# Nanobody variants against a bacterial putative zinc ribbon domain-containing protein

Target sequence: MKTCIACGMPMKAAEDFPGGDQSKDYCVYCAREDGTMQSYPEKLEGMTEFLVRTQGLDHGAAHETAVRLMSKLPAWKDMRTNA

Starting nanobody sequence: EVQLVESGGGLVQPGGSLRLSCAASGRTSSIPVLAWYRQAPGKGRELVAGITYFDIISYADSVKGRFTISRDNAKNTLYLQMNSLRPEDTAVYYCVAIVPVRIGGRSGTPDYKYYWGQGTLVTVSS

The site on this putative zinc ribbon domain-containing protein joins a short loop and strand, Cys7 to Pro10, with a helical surface bearing Met47, Phe50, Leu51, Thr54, Gln55, Thr65 and Leu69. A target loop adds Val28 and Tyr29. Much of this surface is nonpolar, with charge supplied by Lys12, Glu15, Asp16, Arg32, Glu33 and Arg53. The starting nanobody meets it with all three binding loops, CDR1, CDR2 and CDR3.

All structures and binding outcomes here are computed, and none has been measured. Residues are numbered sequentially along each chain, not by an antibody scheme. Substitutions are always in the binder, and each mutant is made from and compared with the baseline, the best design so far.

1. The first mutant combines S29D, I56V, S58T and R102L. In the starting binder, Ser29 lies against target Glu15, Arg102 against target Glu33, and Ile56 and Ser58 against target Gln55, to which Ser58 also hydrogen-bonds. Predicted binding is about unchanged, so the start remains the baseline. Val56 now meets target Thr65 and Leu69, Leu102 meets target Val28 and Tyr29, and Thr58 keeps the side-chain hydrogen bond but not the backbone one. Asp29 sits near target Asp16, where repulsion may offset any gain in packing.

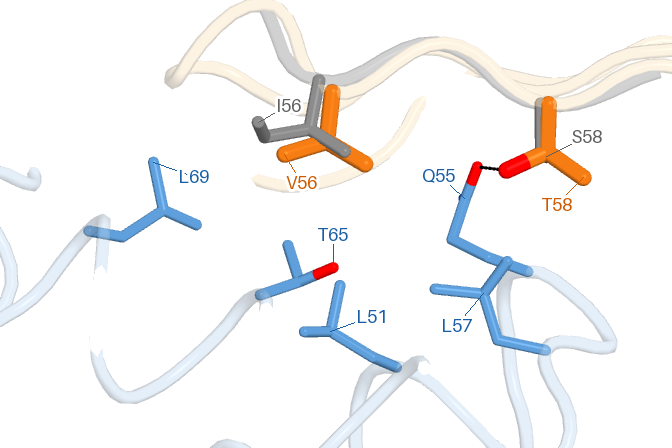
S58T and I56V near target Gln55, Thr65 and Leu69, with the old binder laid onto the new pose, old side chains gray, new ones orange and target residues blue. Dashes in these pictures mark polar contacts in a single prediction; the description keeps to bonds found in a majority of the models.

2. T28Y, T109E and P110R alter residues with only glancing contacts: Thr28 with target Lys12 and Ala13, Thr109 with target Arg53, and Pro110 with target Glu49. Computed binding stays level, and the substitutions are not kept. Tyr28 reaches target Tyr29, but Glu109 forms no salt bridge with target Arg53 and Arg110 finds no lasting partner. An opposite charge nearby seems not to be enough for a useful pairing.

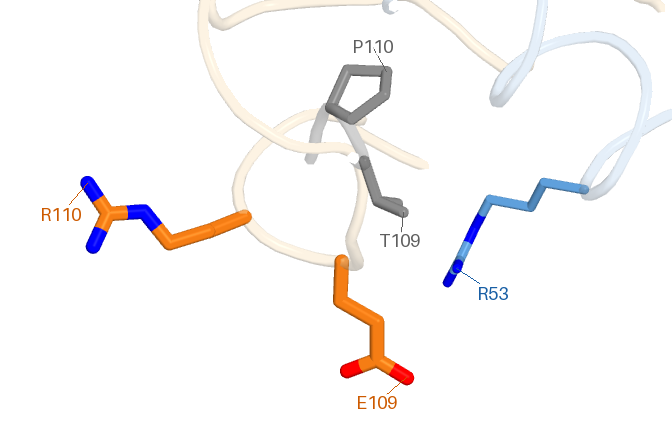
P110R and T109E with target Arg53, the old binder overlaid on the new pose.

3. This mutant carries S30Y, T52I, T109D and Y112G. Binder Ser30 touches target Met9 and hydrogen-bonds to Pro10 and Asp16. Thr52 rests on target Phe50 and Gln55, Tyr112 covers target Phe50 and Thr54, and Thr109 grazes target Arg53. The set is predicted to diminish binding and is dropped. The binder can no longer be placed reliably, so new contacts are unknown. Crowding at position 30 and loss of the ring at 112 are both plausible causes.

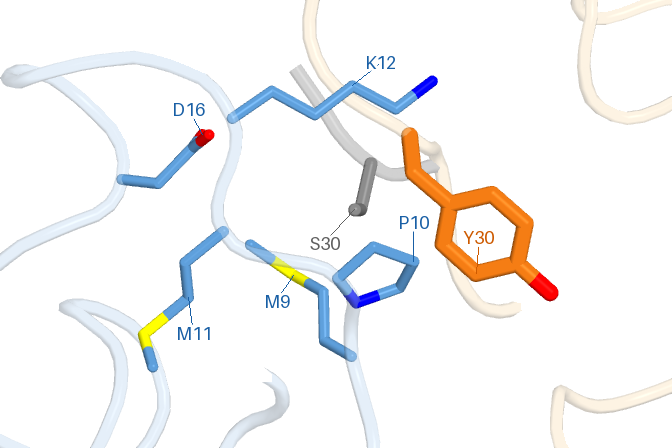
S30Y beside target Met9, Pro10 and Asp16.

4. F54L changes a CDR2 ring that lies among target Met47, Phe50, Leu51 and Leu69. Predicted affinity is much the same, and the baseline stays. Leu54 retains only target Leu69, while its neighbour Tyr53 gains packing against target Cys7, Gly8 and Phe50. The closer fit of the tyrosine may compensate for what the smaller leucine gives up.

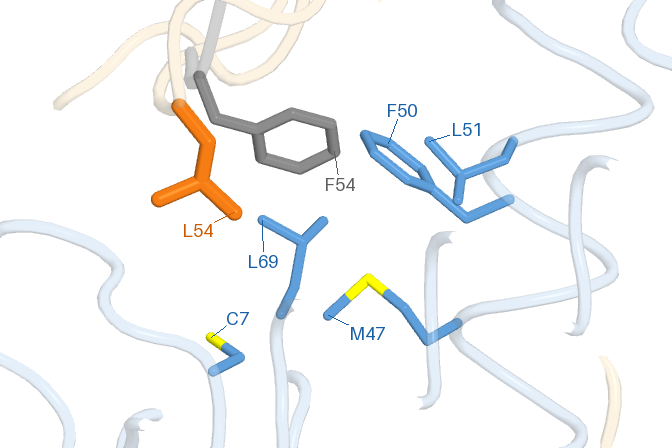
F54L among target Met47, Phe50, Leu51 and Leu69.

5. R27N, I51N and T109K replace residues that only brush target Glu15, Gln55 and Arg53, respectively. Computed binding goes down, and the mutant is set aside. No dependable bound arrangement emerges. Position 51 usually faces a nanobody's core, so a polar asparagine could unsettle CDR2, and Lys109 could be repelled by target Arg53, but neither is tested alone.

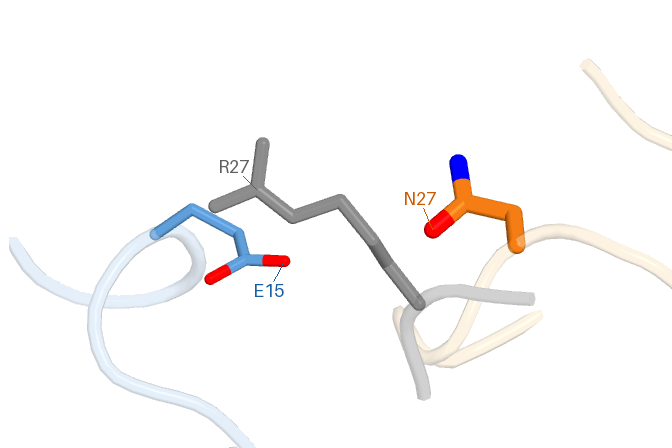
R27N and target Glu15.

6. T28Q, G50Y and R102H come next. Binder Thr28 lightly touches target Lys12 and Ala13, Gly50 skims target Gln55, and Arg102 leans on target Glu33. Together they are expected to reduce affinity, and none is kept. The modelled complex is too uncertain to show contacts. A tyrosine may not fit where glycine sat, although the other substitutions could also contribute.

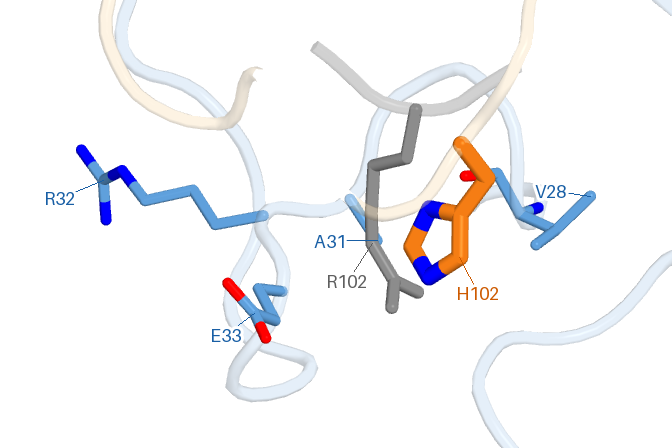
R102H near target Val28, Ala31, Arg32 and Glu33.

7. P100E replaces a CDR3 proline that sits against target Tyr29 and Phe50. Predicted binding is essentially unchanged, leaving the baseline as it is. Glu100 still meets target Tyr29 but loses Phe50, which suggests that neither the proline ring nor that contact is essential here.

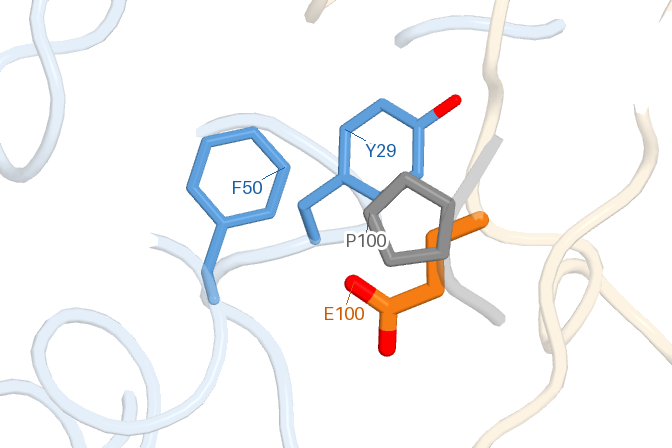
P100E with target Tyr29 and Phe50.

8. S29D returns, now with V99M and P110I. Binder Ser29 contacts target Glu15, Val99 contacts target Tyr29, and Pro110 just reaches target Glu49. There is no clear change in computed binding, and the mutant is not adopted. Asp29 again approaches the like charge of target Asp16, binder Ser30 loses its hydrogen bonds, and Met99 and Ile110 only graze target Tyr29. A new salt bridge from binder Asp111 to target Arg53 may help balance these losses.

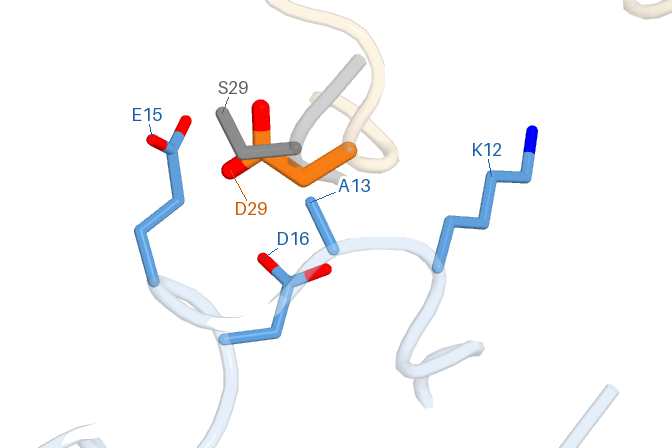
S29D near target Lys12, Glu15 and Asp16.

9. F54L, I56V and S58T are combined with P110V. Binder Phe54 occupies the patch formed by target Met47, Phe50, Leu51 and Leu69, Ile56 and Ser58 engage target Gln55, and Pro110 skims target Glu49. Predicted binding is improved, and this mutant becomes the baseline. Leu54 touches target Leu69, Thr58 hydrogen-bonds to target Gln55, and Tyr53 again settles against target Cys7, Gly8 and Phe50. Val56 makes only light contacts and Val110 no persistent ones. The contacts do not readily explain the gain: F54L alone gives the same tyrosine packing without benefit, so the combination may matter.

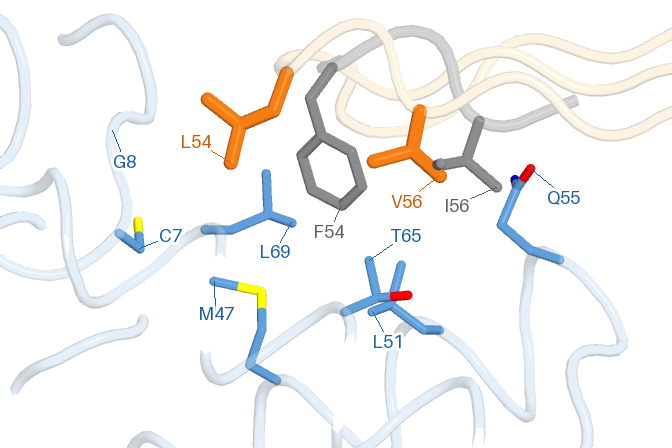
F54L and I56V with target Cys7, Leu51, Gln55, Thr65 and Leu69.

10. G50L adds a side chain where the binder's glycine hardly reaches target Gln55. Predicted affinity holds steady, and the substitution is not retained. The binder shifts, leaving Leu50 in faint contact with target Thr54. Binder Thr52 trades target Gln55 for Thr54, and binder Pro32 trades target Phe50 for Tyr29. The interface appears to absorb the bulk by exchanging contacts.

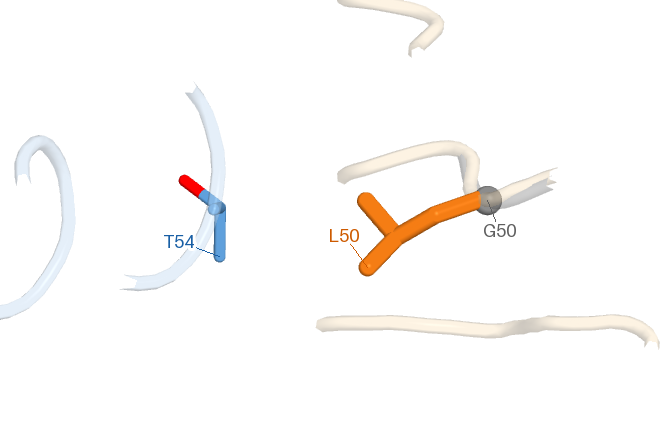
G50L beside target Thr54, with the old binder superposed on the new pose.

11. V33I, Y53L, I57L and Y112F span all three loops. Binder Val33 and Tyr112 share target Phe50 and Thr54, with Tyr112 also against target Arg53, while Ile57 brushes target Gln55. Tyr53 hydrogen-bonds to the backbone of target Cys7 and nestles against Cys7, Gly8, Met9 and Phe50. Computed binding goes down sharply, and the baseline is kept. No trustworthy pose remains to inspect. Although the substitutions look mild, they remove both tyrosine hydroxyls and the ring at 53, any of which could matter.

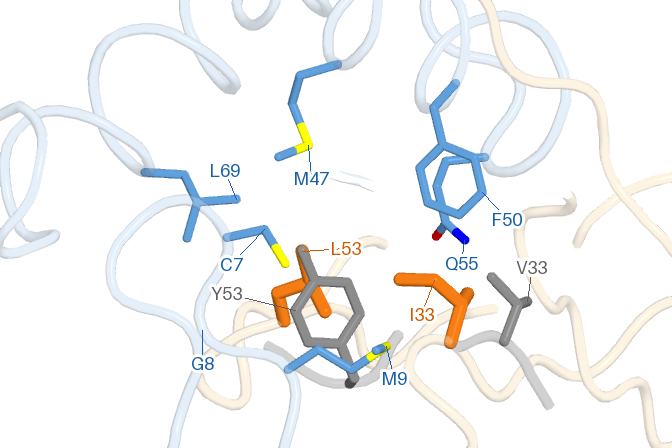
Y53L and V33I with target Cys7, Gly8, Met9 and Phe50.

12. S107F puts a large ring in place of a CDR3 serine that touches target Arg32. Predicted binding is about the same, so serine stays. Phe107 lies against target Glu42 instead, a charged partner that probably offers the ring little nonpolar burial.

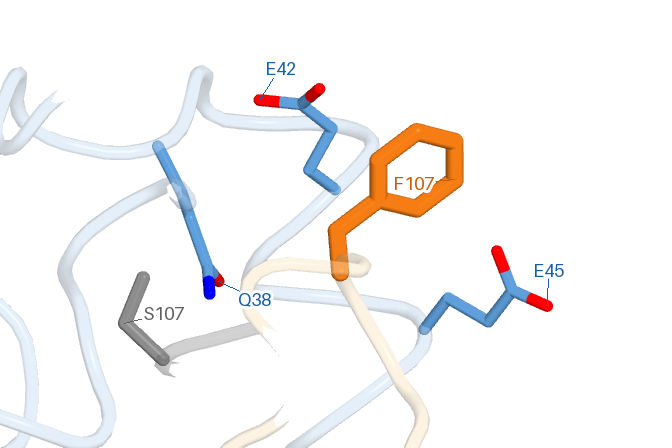
S107F near target Gln38, Glu42 and Glu45, the old binder laid over the new pose.

13. This mutant has P32Q, Y53N and D111E. Binder Pro32 contacts target Met9 and Phe50, Tyr53 bonds to the target Cys7 backbone and fits against its surroundings, and Asp111 forms a salt bridge with target Arg53. Predicted affinity is lower, and the set is discarded. Gln32 keeps target Phe50, but Asn53 only grazes target Met9, Glu111 loses the salt bridge, and binder Ser30 releases the target strand. Asparagine is probably too short to replace the tyrosine, though its share of the loss is not isolated.

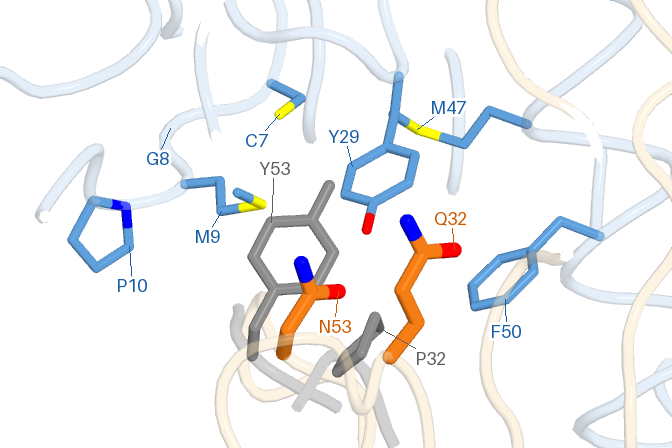
Y53N and P32Q near target Cys7, Met9, Tyr29 and Phe50.

14. S30R, S107L and Y114L are made together. Binder Ser30 touches target Met9 and bonds to the Pro10 backbone, Ser107 meets target Arg32, and Tyr114 skims target Arg53. Predicted binding is reduced, and the baseline stands. Arg30 loses the hydrogen bond and scarcely reaches target Met9, while neither leucine holds a contact. As in mutant 3, a large residue at position 30 may fit poorly beside the strand.

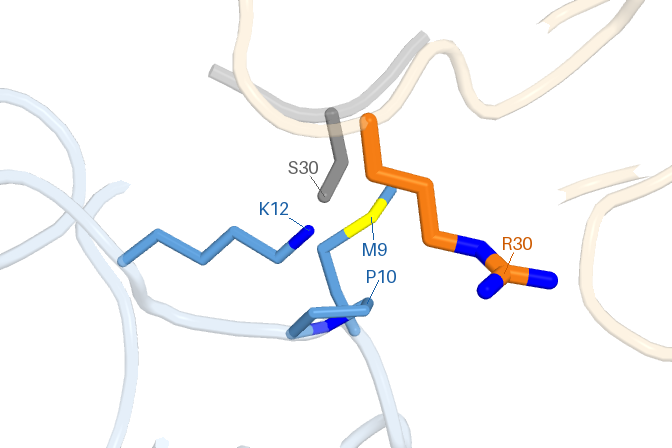
S30R alongside target Met9, Pro10 and Lys12.

15. R102L is tried alone, on a baseline in which Arg102 has no stable target partner. It is predicted to boost binding and is carried forward. Leu102 rests on target Val28 and Tyr29, and binder Val110 joins it against Tyr29. Leucine likely suits this nonpolar patch better than a flexible, charged arginine. The same leucine contacts bring no net gain in mutant 1, so the accompanying residues appear to matter.

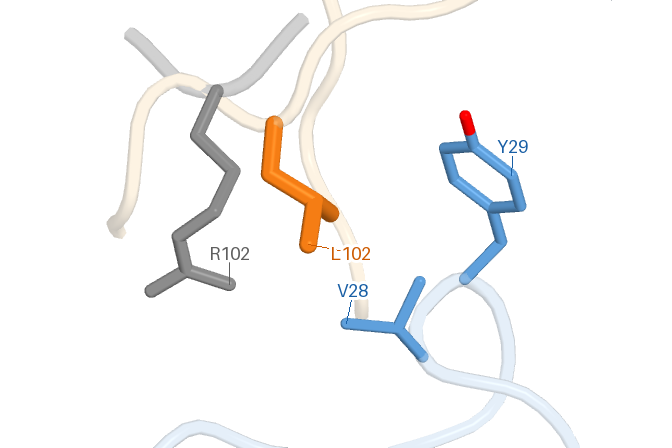
R102L with target Val28 and Tyr29.

16. T58S, L102P, G104S and Y112L follow. Binder Thr58 bonds to target Gln55, Leu102 covers target Val28 and Tyr29, Gly104 has no regular contact, and Tyr112 spans target Phe50, Arg53 and Thr54. The combination is expected to reduce affinity and is not kept. Ser58 gains hydrogen bonds to target Gln55, but Pro102 merely brushes target Val28, Ser104 grazes target Glu33, and Leu112 loses target Thr54. Poorer CDR3 packing probably outweighs the added polar contacts.

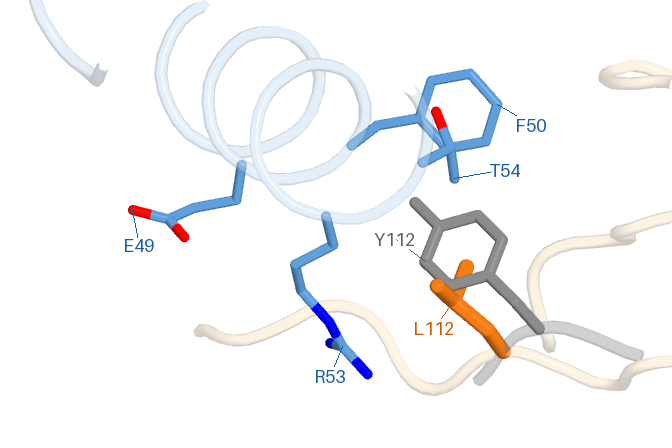
Y112L against target Glu49, Phe50, Arg53 and Thr54.

17. Y53F removes just the hydroxyl from binder Tyr53, which bonds to the backbone of target Cys7 while its ring lies against Cys7, Gly8, Met9 and Phe50. Predicted affinity is far lower, so tyrosine stays. Phe53 retains all those packing partners and adds target Pro10, yet the hydrogen bond is gone. This single substitution points strongly to that bond as an anchor, perhaps because the ring would otherwise cover a polar backbone group without satisfying it. The losses in mutants 11 and 13 also fit a need for the bond.

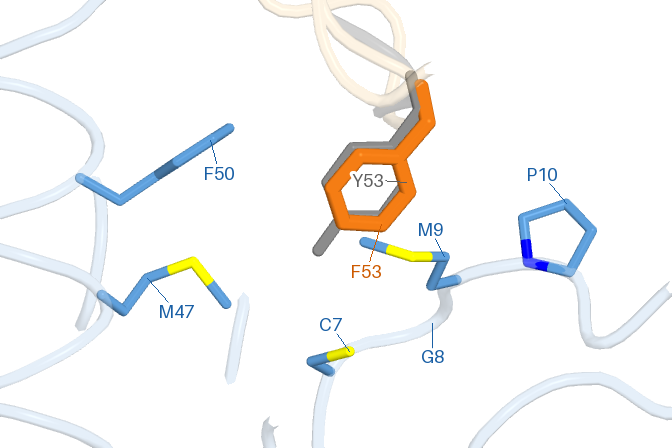
Y53F among target Cys7, Gly8, Met9, Pro10 and Phe50.

18. P32A, P100Q and S107P remove two prolines and introduce another. Binder Pro32 touches target Met9 and Phe50, Pro100 contacts target Tyr29 and bonds to it through its own backbone, and Ser107 now only skims target Gln38. Computed binding goes up, and all three enter the baseline. Ala32 keeps target Phe50, and Gln100 preserves the interactions with target Tyr29. Pro107 fits against target Val28, Ala31 and Glu33, while binder Arg106 gains a salt bridge to Glu33. Proline may steady CDR3 against this target loop, but no substitution can be credited separately.

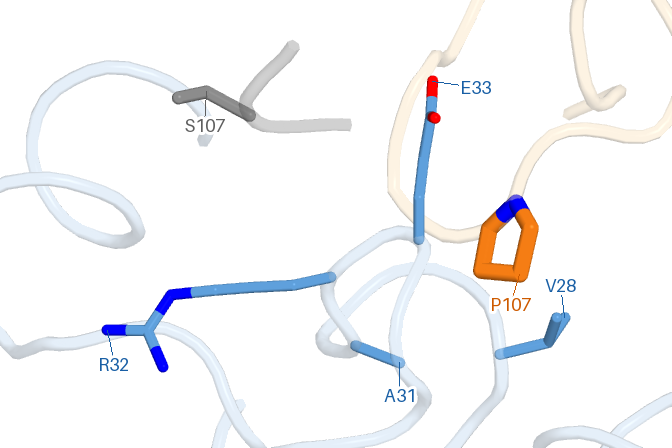
S107P with target Val28, Ala31, Arg32 and Glu33, the old binder overlaid on the new pose.

19. R27Q neutralizes a CDR1 arginine that now forms salt bridges with target Glu15 and Asp16. Predicted binding is effectively unchanged, and arginine is retained. Gln27 has no consistent target contact. The salt bridges may be worth little because exposed charges interact nearly as well with water.

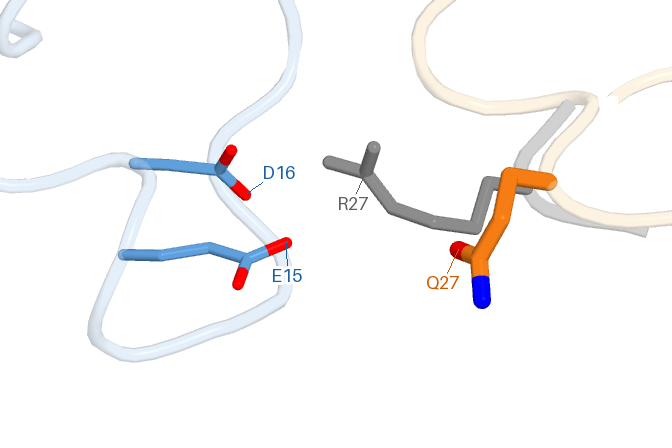
R27Q near target Glu15 and Asp16.

The best design overall is mutant 18, whose predicted binding is greatly improved over the start. It carries P32A, F54L, I56V, S58T, P100Q, R102L, S107P and P110V, and its interface is modelled with confidence.

Final nanobody sequence: EVQLVESGGGLVQPGGSLRLSCAASGRTSSIAVLAWYRQAPGKGRELVAGITYLDVITYADSVKGRFTISRDNAKNTLYLQMNSLRPEDTAVYYCVAIVQVLIGGRPGTVDYKYYWGQGTLVTVSS

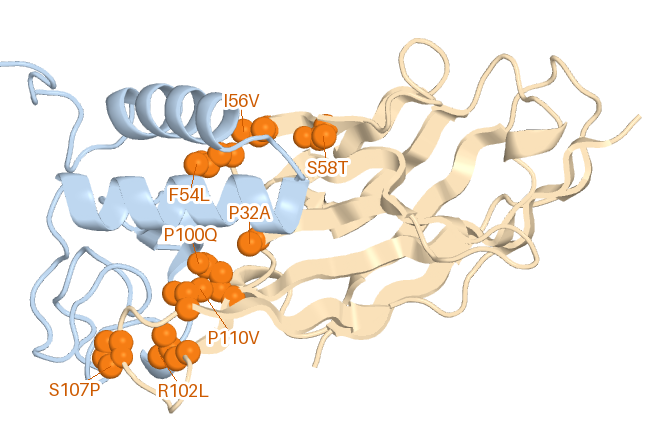
The whole final complex, with the target pale blue, the binder pale orange and side chains that differ from the start as orange spheres.

Against this target, the predictions most clearly favor tyrosine at binder position 53, with its ring against target Cys7 to Met9 and Phe50 and its hydroxyl bonded to the Cys7 backbone. They also favor leucine at 102 to cover target Val28 and Tyr29. Both preferences rest on single substitutions.

Other preferences come from combinations and are less certain. In CDR2, the predictions favor aliphatic Leu54 and Val56 near target Leu69, with Thr58 offering a hydrogen bond to target Gln55. In CDR3, they favor Pro107 and Val110 against the target loop, with Arg106 beside target Glu33 and Asp111 beside target Arg53. Compact binder residues at 32, 33 and 52, together with aromatic Tyr112, surround target Phe50. Binder positions 27 and 100 appear more tolerant.

The main change to avoid is loss of the binder's Tyr53 hydroxyl. Bulky residues at 30 and smaller ones at 112 also occur only in mutants with lower predicted affinity, and an acid at 29 faces target Asp16 with no computed benefit. Overall, the predictions favor a well-placed hydrogen bond to the target backbone and close nonpolar packing over charge pairs at target Glu15 and Asp16.